A binder to the GAT domain of Arabidopsis thaliana TOM1-like protein 6 has to cover a helical patch of leucine, valine and methionine while accommodating the many acidic side chains around it, which are costly to bury without a partner. The binder here is a nanobody, numbered sequentially along its chain, as is the target. All structures, and all verdicts on whether binding rises, falls or holds, are computed rather than measured.

Target sequence: EVEGLSLSSIESMRDVMDLLGDMLQAVDPSDREAVKDEVIVDLVERCRSNQKKLMQMLTSTGDDELLGRGLDLNDSLQILLAKHDAIAS

Starting nanobody: QWQLVESGGGLVQAGGSLRLSCTASGFTFSLSVMGWYRQTAGNEREWVAFISRSGSTVYADSVKGRFTISRDNAKNTVYLQMNSLKPEDTAVYYCAARRFGTPRWSWGQGTPVTVSS

The two are predicted to dock like this:
Amino acid sequence: EVEGLSLSSIESMRDVMDLLGDMLQAVDPSDREAVKDEVIVDLVERCRSNQKKLMQMLTSTGDDELLGRGLDLNDSLQILLAKHDAIAS
Amino acid sequence: QWQLVESGGGLVQAGGSLRLSCTASGFTFSLSVMGWYRQTAGNEREWVAFISRSGSTVYADSVKGRFTISRDNAKNTVYLQMNSLKPEDTAVYYCAARRFGTPRWSWGQGTPVTVSS
């Protein structure tokens, strides 16, 4: 069942994203071993799961402000995950 | 040299509460990710909660809704408020820091928490 988009769901997803961003800020882009840290792995998995949920929620929201916030969050998640994936590759 | 000093551990009955504190020195606290790990007897250390530089919090599923992490940058201190404690929360709790500019964790000495039934 698809949940509707809400401010609380956006904040929860943003918390995970913000923490992952902080964890990656000191990682050398050429050091693939640094992103194997168990916390980074867990946060990446949470961010990927959250992005899937967010995409489903975006299709069902009728609130323009929430839609805008959700789209911004989705863009930010994509950028962050791409940063991680570039290091991990 | 950096230092992390935990306090607040002890013996508490199931359903009770404890507040752990960790005071940091020797690095820029406000730019560091802070958090807590725990280790139960015979098991690997597991992460419990983290708080970002801006105050965003993330919890392990086993403690979500019962534990609250917070930070006071003016006092270089991170806290873990533990409510509704269960015997399975019995562990040594370690303060952890991911200092700005390093991709490595720094650890405190640990503070034991025992939750009796």
């Amino acid at each position: 069942e698809v949940e509707g988009l809400s401010l609380s769901s956006i904040e929860s997803m943003r918390d995970v994203m913000d923490l992952l961003g902080d964890m990656l800020q000191a990682v050398d882009p050429s050091d693939r071993e640094a992103v194997k840290d168990e916390v980074i792995v867990d946060l990446v998995e949470r961010c990927r799961s959250n992005q899937k949920k967010l995409m489903q929620m975006l299709t069902s929201t009728g609130d323009d402000e929430l839609l805008g916030r959700g789209l911004d969050l989705n863009d930010s998640l994509q950028i962050l995950l791409a940063k991680h994936d570039a290091i991990a590759s | 040299q950096w230092q992390l000093v935990e306090s607040g551990g002890g013996l508490v009955q199931a359903g009770g509460s404890l507040r752990l504190s960790c005071t940091a020195s020797g690095f820029t606290f406000s730019l560091s990710v802070m958090g807590w790990y725990r280790q139960t007897a015979g098991n690997e250390r597991e992460w419990v909660a983290f708080i970002s530089r801006s105050g965003s919090t993330v919890y392990a599923d086993s403690v979500k809704g019962r534990f609250t992490i917070s930070r006071d940058n003016a006092k270089n201190t991170v806290y873990l408020q533990m409510n509704s404690l269960k015997p399975e929360d019995t562990a040594v709790y370690y303060c952890a820091a991911r200092r700005f500019g390093t991709p490595r964790w720094s650890w405190g000495q640990g503070t034991p928490v025992t939750v009796s039934s």

The first variant is Ser52→Ile + Phe100→Gly. In the starting design, the initial baseline, Ser52 of CDR2 rests on target Leu19 and Phe100 of CDR3 on target Gln25. Predicted binding is far weaker, and no reliable complex emerges. Crowding at Leu19 or a looser CDR3 could be responsible, but the swaps cannot be separated.

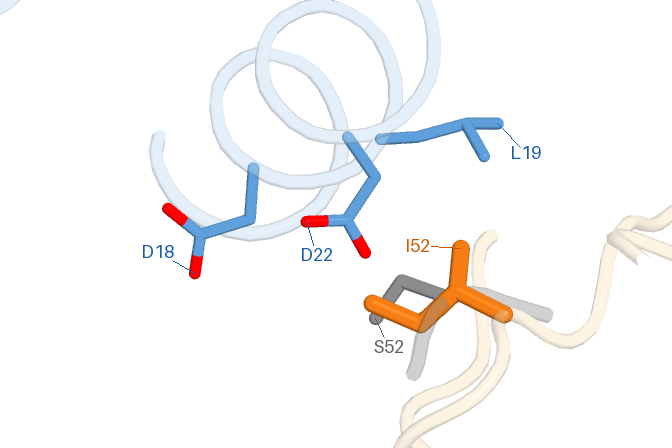
Ser52→Ile near target Asp18, Leu19 and Asp22, with the old side chain gray, the new one orange and target residues blue. The close-ups each come from a single predicted structure, whose polar contacts are dashed; some don't hold up in repeat predictions, and the text doesn't count them.

Thr57→Gly removes a CDR2 side chain that only grazes target Asp15. This variant scores above the baseline and replaces it. Glycine remains just as marginal to Asp15, so contacts do not explain the gain; the loop may benefit from a freer backbone.

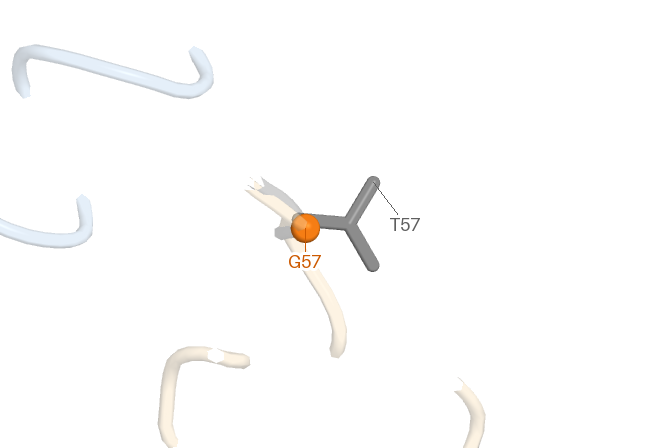
Thr57→Gly, with no target residue near enough to be drawn.

Next comes Ser54→Arg + Ser56→Arg + Arg98→Trp + Phe100→Val. Ser54 skims target Asp18 and Asp22, while Ser56 hydrogen-bonds to target Asp15 and Asp18. In CDR3, Arg98 lies against target Met23, hydrogen-bonds to its backbone and forms a salt bridge with target Asp37; Phe100 meets target Gln25. The combination is predicted to be neutral, and the baseline stays. Arg54 pairs with target Asp18 and Asp22, and Arg56 with target Glu11, Asp15 and Asp18. Trp98 keeps the backbone bond and reaches target Ile40. These gains may be offset by the lost Asp37 salt bridge and by Arg56 approaching the like charge of target Arg14.

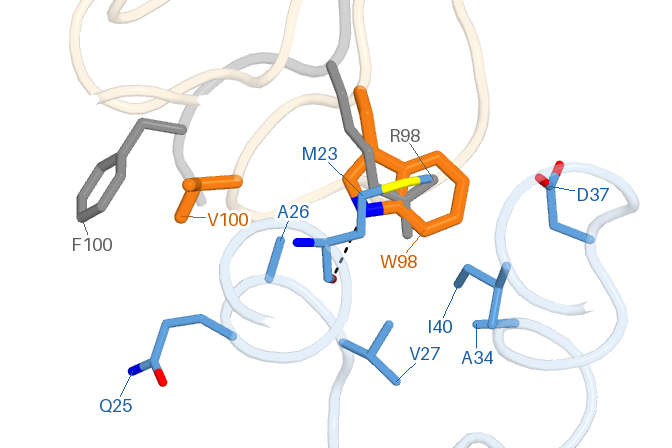
Arg98→Trp + Phe100→Val among target Met23, Gln25, Ala26, Asp37 and Ile40.

Arg98→Trp + Phe100→Pro + Thr102→Val + Trp105→Phe is confined to CDR3. Arg98 and Phe100 start with the same partners, Thr102 brushes target Ala26, and Trp105 covers target Met23 and Val39 while hydrogen-bonding to Asp37. Predicted binding is about unchanged, so the swaps are not kept. Trp98 lies against target Met23, Val27, Asp37 and Ile40. Phe105 preserves the nonpolar contacts but has no donor for Asp37, which may cancel a gain elsewhere.

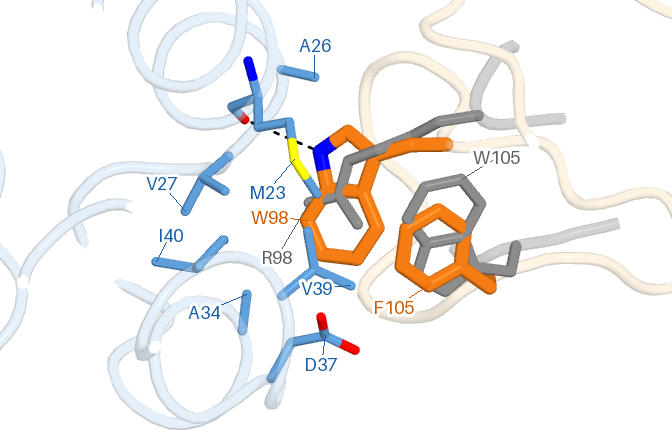
Arg98→Trp + Trp105→Phe beside target Met23, Val27, Asp37, Val39 and Ile40.

Ser56→Arg + Arg98→Trp replaces the serine bonded to target Asp15 and Asp18 and the arginine spanning target Met23 and Asp37. The pair is predicted to impair binding and is dropped. Arg56 again forms salt bridges with target Glu11, Asp15 and Asp18 while nearing Arg14, and Trp98 meets target Met23, Asp37 and Ile40. Repulsion and the cost of stripping water from charges may outweigh the new pairings.

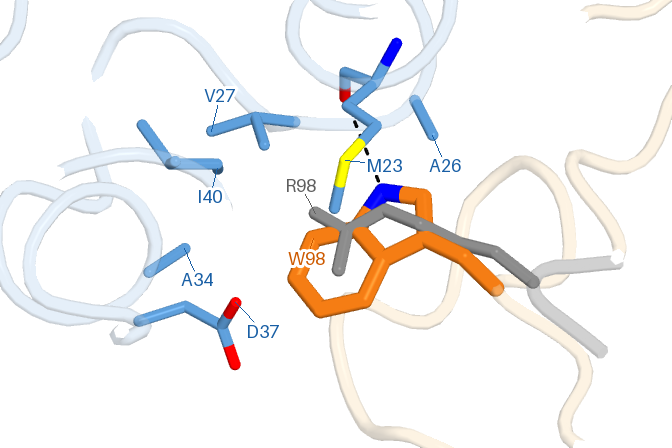
Arg98→Trp with target Met23, Asp37 and Ile40.

In Arg98→Trp + Phe100→Pro, the same arginine goes, along with the ring that rests on target Gln25. The variant is expected to be a stronger binder and becomes the baseline. Trp98 retains the hydrogen bond to the target Met23 backbone and sits against Met23, Asp37 and Ile40. Pro100 hardly reaches target Ala26, while binder Arg104 gains a salt bridge to target Asp31. An indole offers both a donor and a broad nonpolar face, and proline may steady the loop. Since earlier variants containing Trp98 bring no gain, the benefit appears to depend on the combination.

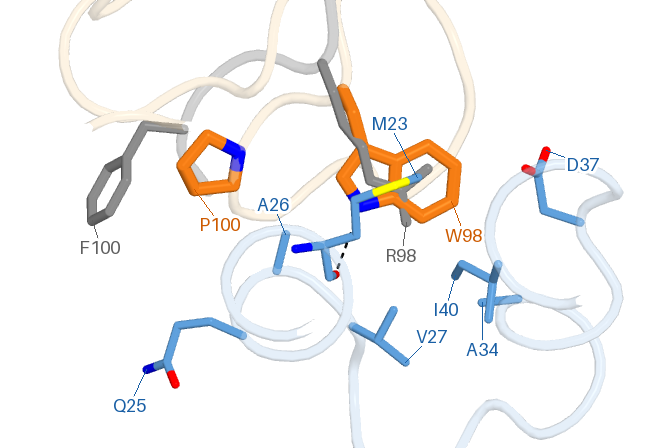
Arg98→Trp + Phe100→Pro near target Met23, Gln25, Ala26, Asp37 and Ile40.

Val33→Ile + Ile51→Tyr + Ser56→Asn + Gly101→Met involves all three CDRs. Val33 of CDR1 contacts target Leu19, Asp22 and Met23, and Ser56 bonds to target Asp15 and Asp18. Ile51 and Gly101 lie at the fringes of target Leu19 and Ala26, respectively. The variant scores far below the baseline, with no dependable placement on the target. Every swap adds bulk, so crowding is plausible, though its source is unresolved.

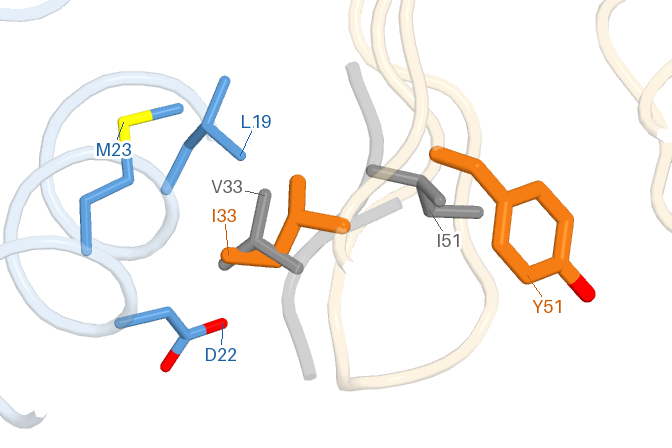
Val33→Ile + Ile51→Tyr beside target Leu19, Asp22 and Met23.

Ser54→Arg alone lengthens a residue at the edge of target Asp18 and Asp22. The swap is predicted to be neutral and is not retained. Arg54 forms a salt bridge with Asp18, while binder Trp47 loses its packing against target Asp42. A peripheral ion pair probably gains little over contact with water.

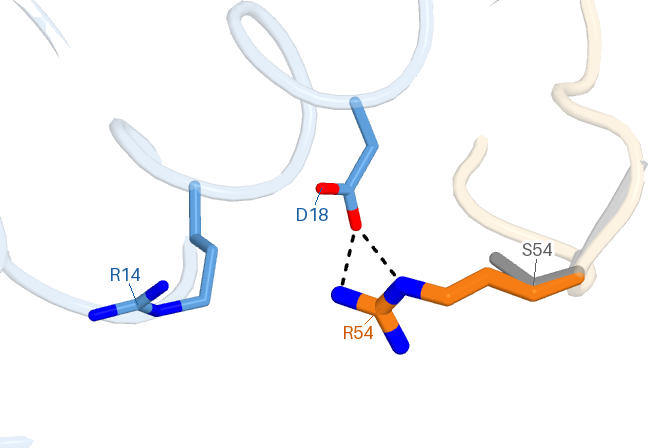
Ser54→Arg near target Arg14 and Asp18.

Trp98→Asp changes the residue that bonds to the target Met23 backbone and covers Met23, Asp37 and Ile40. It is predicted to be strongly deleterious, and the baseline stands. No credible bound arrangement is found. Aspartate lacks both the nonpolar surface and the side-chain donor, and would probably repel target Asp37.

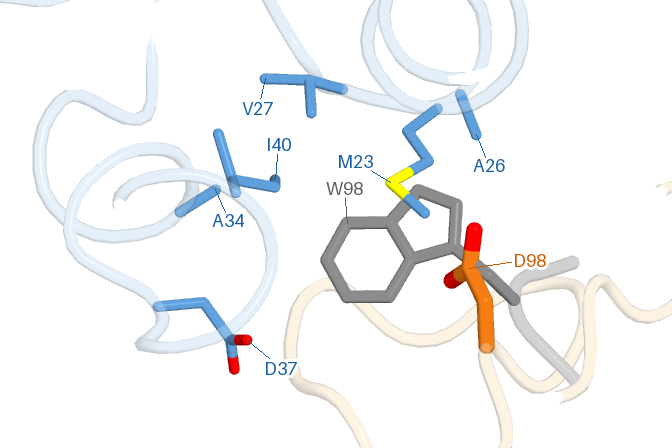
Trp98→Asp among target Met23, Ala26, Asp37 and Ile40.

Phe50→Trp enlarges the CDR2 ring seated on target Leu19 and Val39. This variant is expected to be a much weaker binder and is discarded. Trp50 reaches the same partners, but binder Val33 loses target Leu19, and framework Trp47 loses its hydrogen bond and packing with target Asp42. The larger ring seems to displace its neighbors, at a cost that a new salt bridge from binder Asp61 to target Arg46 does not repay.

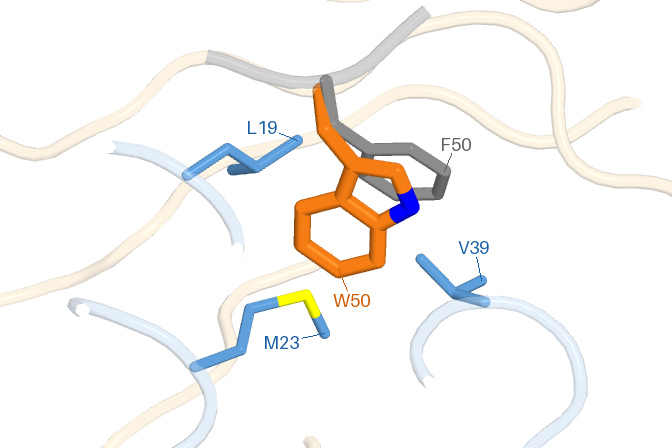
Phe50→Trp with target Leu19, Met23 and Val39.

Gly57→Lys + Val58→Thr + Tyr59→Asp + Trp105→Asn follows. Gly57 grazes target Asp15, Val58 rests on target Asp15, Val16 and Leu19, and the Tyr59 backbone bonds to target Arg46. Trp105 engages target Met23, Asp37 and Val39. Predicted binding is far weaker, leaving the baseline in place and no trustworthy complex to inspect. Polar replacements probably give up nonpolar burial, although no single swap can be blamed.

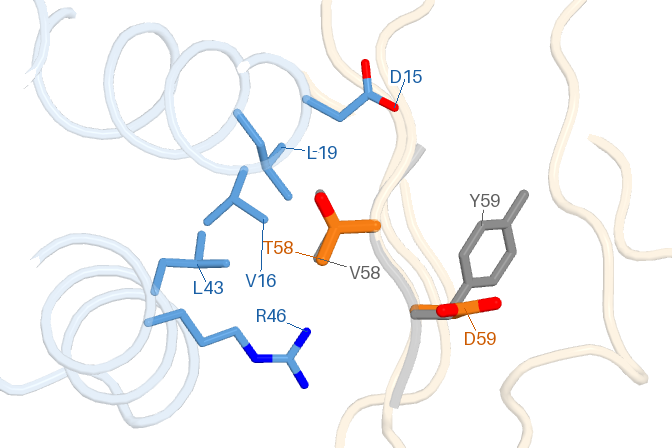
Val58→Thr + Tyr59→Asp near target Asp15, Val16, Leu19, Leu43 and Arg46.

In Ser56→Arg + Pro100→Val + Gly101→Lys + Trp105→Tyr, the outgoing serine bonds to target Asp15 and Asp18, the proline and glycine skim target Ala26, and the tryptophan meets target Met23, Asp37 and Val39. The variant scores slightly above the baseline and takes its place. Arg56 forms salt bridges with target Glu11 and Asp15 and lies along Arg14 and Asp18. Val100 settles on target Ala26, whereas Lys101 finds no lasting partner. Tyr105 keeps the Asp37 hydrogen bond but gives up Met23 and Val39, and framework Tyr37 and Trp47 both gain contact with target Glu38. Better engagement of the acidic rim may account for the small shared gain.

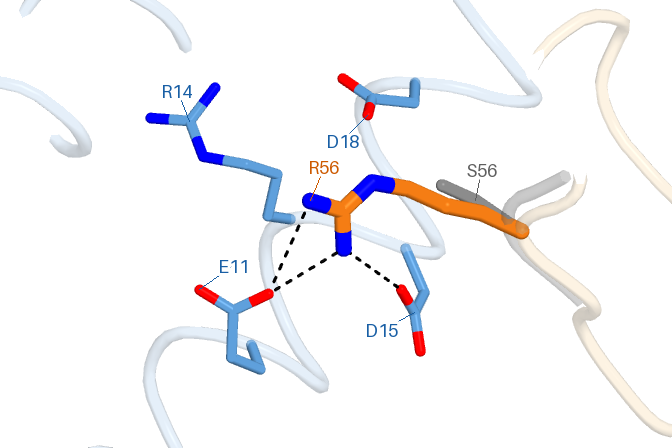
Ser56→Arg beside target Glu11, Arg14, Asp15 and Asp18.

Gly57→Ala + Val100→Pro + Lys101→Gly + Tyr105→Trp restores the previous CDR3 and adds a methyl group near target Asp15. Val100 starts on target Ala26, Lys101 is unpartnered, and Tyr105 bonds to target Asp37. The set is predicted to impair binding and is not carried forward. Trp105 regains target Met23 and Val39, and Gly101 makes a backbone bond to target Ala26, but the framework contacts with target Glu38 disappear, as does the bond from binder Arg53 to target Gln25. Those losses, or a backbone preference for glycine at 57, could explain the decline.

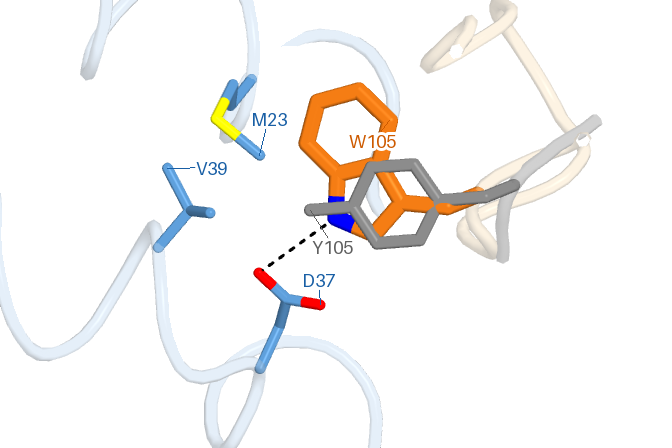
Tyr105→Trp with target Met23, Asp37 and Val39.

Phe50→Met exchanges the ring on target Leu19 and Val39 for a flexible chain. Predicted binding holds about level, and the baseline keeps phenylalanine. Met50 retains both partners and adds target Met23, though the binder's contacts with target Glu38 and its bond to Gln25 are lost. Taken with the tryptophan result, this suggests that nonpolar fit matters more here than aromaticity.

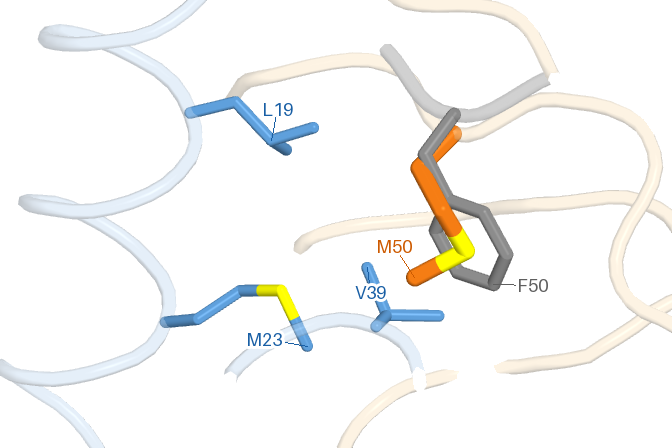
Phe50→Met beside target Leu19, Met23 and Val39.

Ser54→Arg + Pro103→Ser alters the serine bordering target Asp18 and Asp22 and a CDR3 proline with no persistent target contact. The variant probably scores below the baseline and is set aside. Arg54 pairs with both aspartates and Ser103 bonds to the target Asp28 backbone, but binder Arg53, Val100 and Arg104 lose target Gln25, Ala26 and Ala34, respectively. As Ser54→Arg alone is neutral on an earlier baseline, losing the proline's restraint on the loop is a tentative explanation.

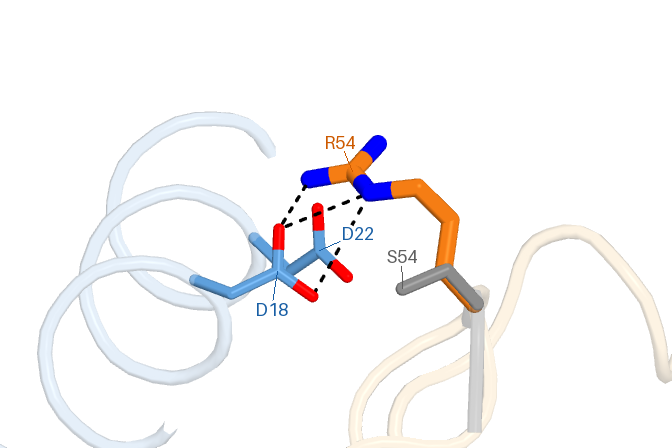
Ser54→Arg near target Asp18 and Asp22.

The best design therefore carries Ser56→Arg + Thr57→Gly + Arg98→Trp + Phe100→Val + Gly101→Lys + Trp105→Tyr. Its interface is modelled with confidence, and it is expected to be a far stronger binder than the start.

Final nanobody: QWQLVESGGGLVQAGGSLRLSCTASGFTFSLSVMGWYRQTAGNEREWVAFISRSGRGVYADSVKGRFTISRDNAKNTVYLQMNSLKPEDTAVYYCAAWRVKTPRYSWGQGTPVTVSS

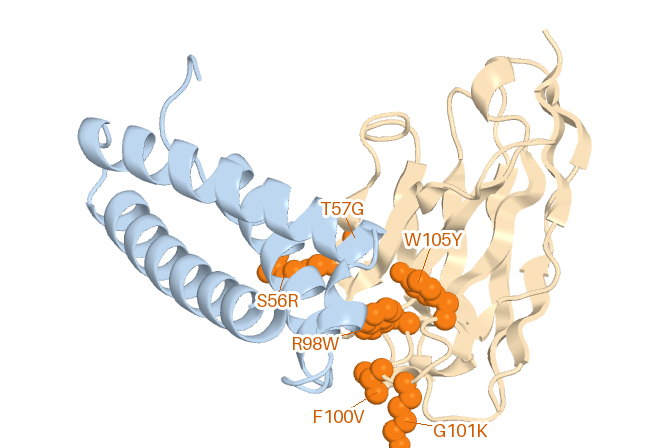
The whole final complex, with the target pale blue, the binder pale orange and side chains that differ from the start as orange spheres.

The predictions favor a closely fitted nonpolar center, with binder Val33, Trp47, Phe50 and Val58 covering target Val16, Leu19, Met23 and Val39. Position 50 accepts phenylalanine or methionine, and glycine is favored at 57. Position 98 suits a large side chain that can donate a hydrogen bond to the target Met23 backbone, as tryptophan and arginine do.

Around that center, the favored design meets the target's acids with donors and positive charges: binder Arg53 with Asp22, Arg56 with Glu11 and Asp15, Arg104 with Asp31, Tyr105 with Asp37, Tyr37 with Glu38 and Trp47 with Asp42. Extra salt bridges do not by themselves improve predicted binding, and Arg56 accompanies a gain in only one combination. The predictions argue against aspartate at 98 and tryptophan at 50 and, less specifically, against combined swaps that add bulk near target Leu19 or make the nonpolar contacts at 58 and 105 polar.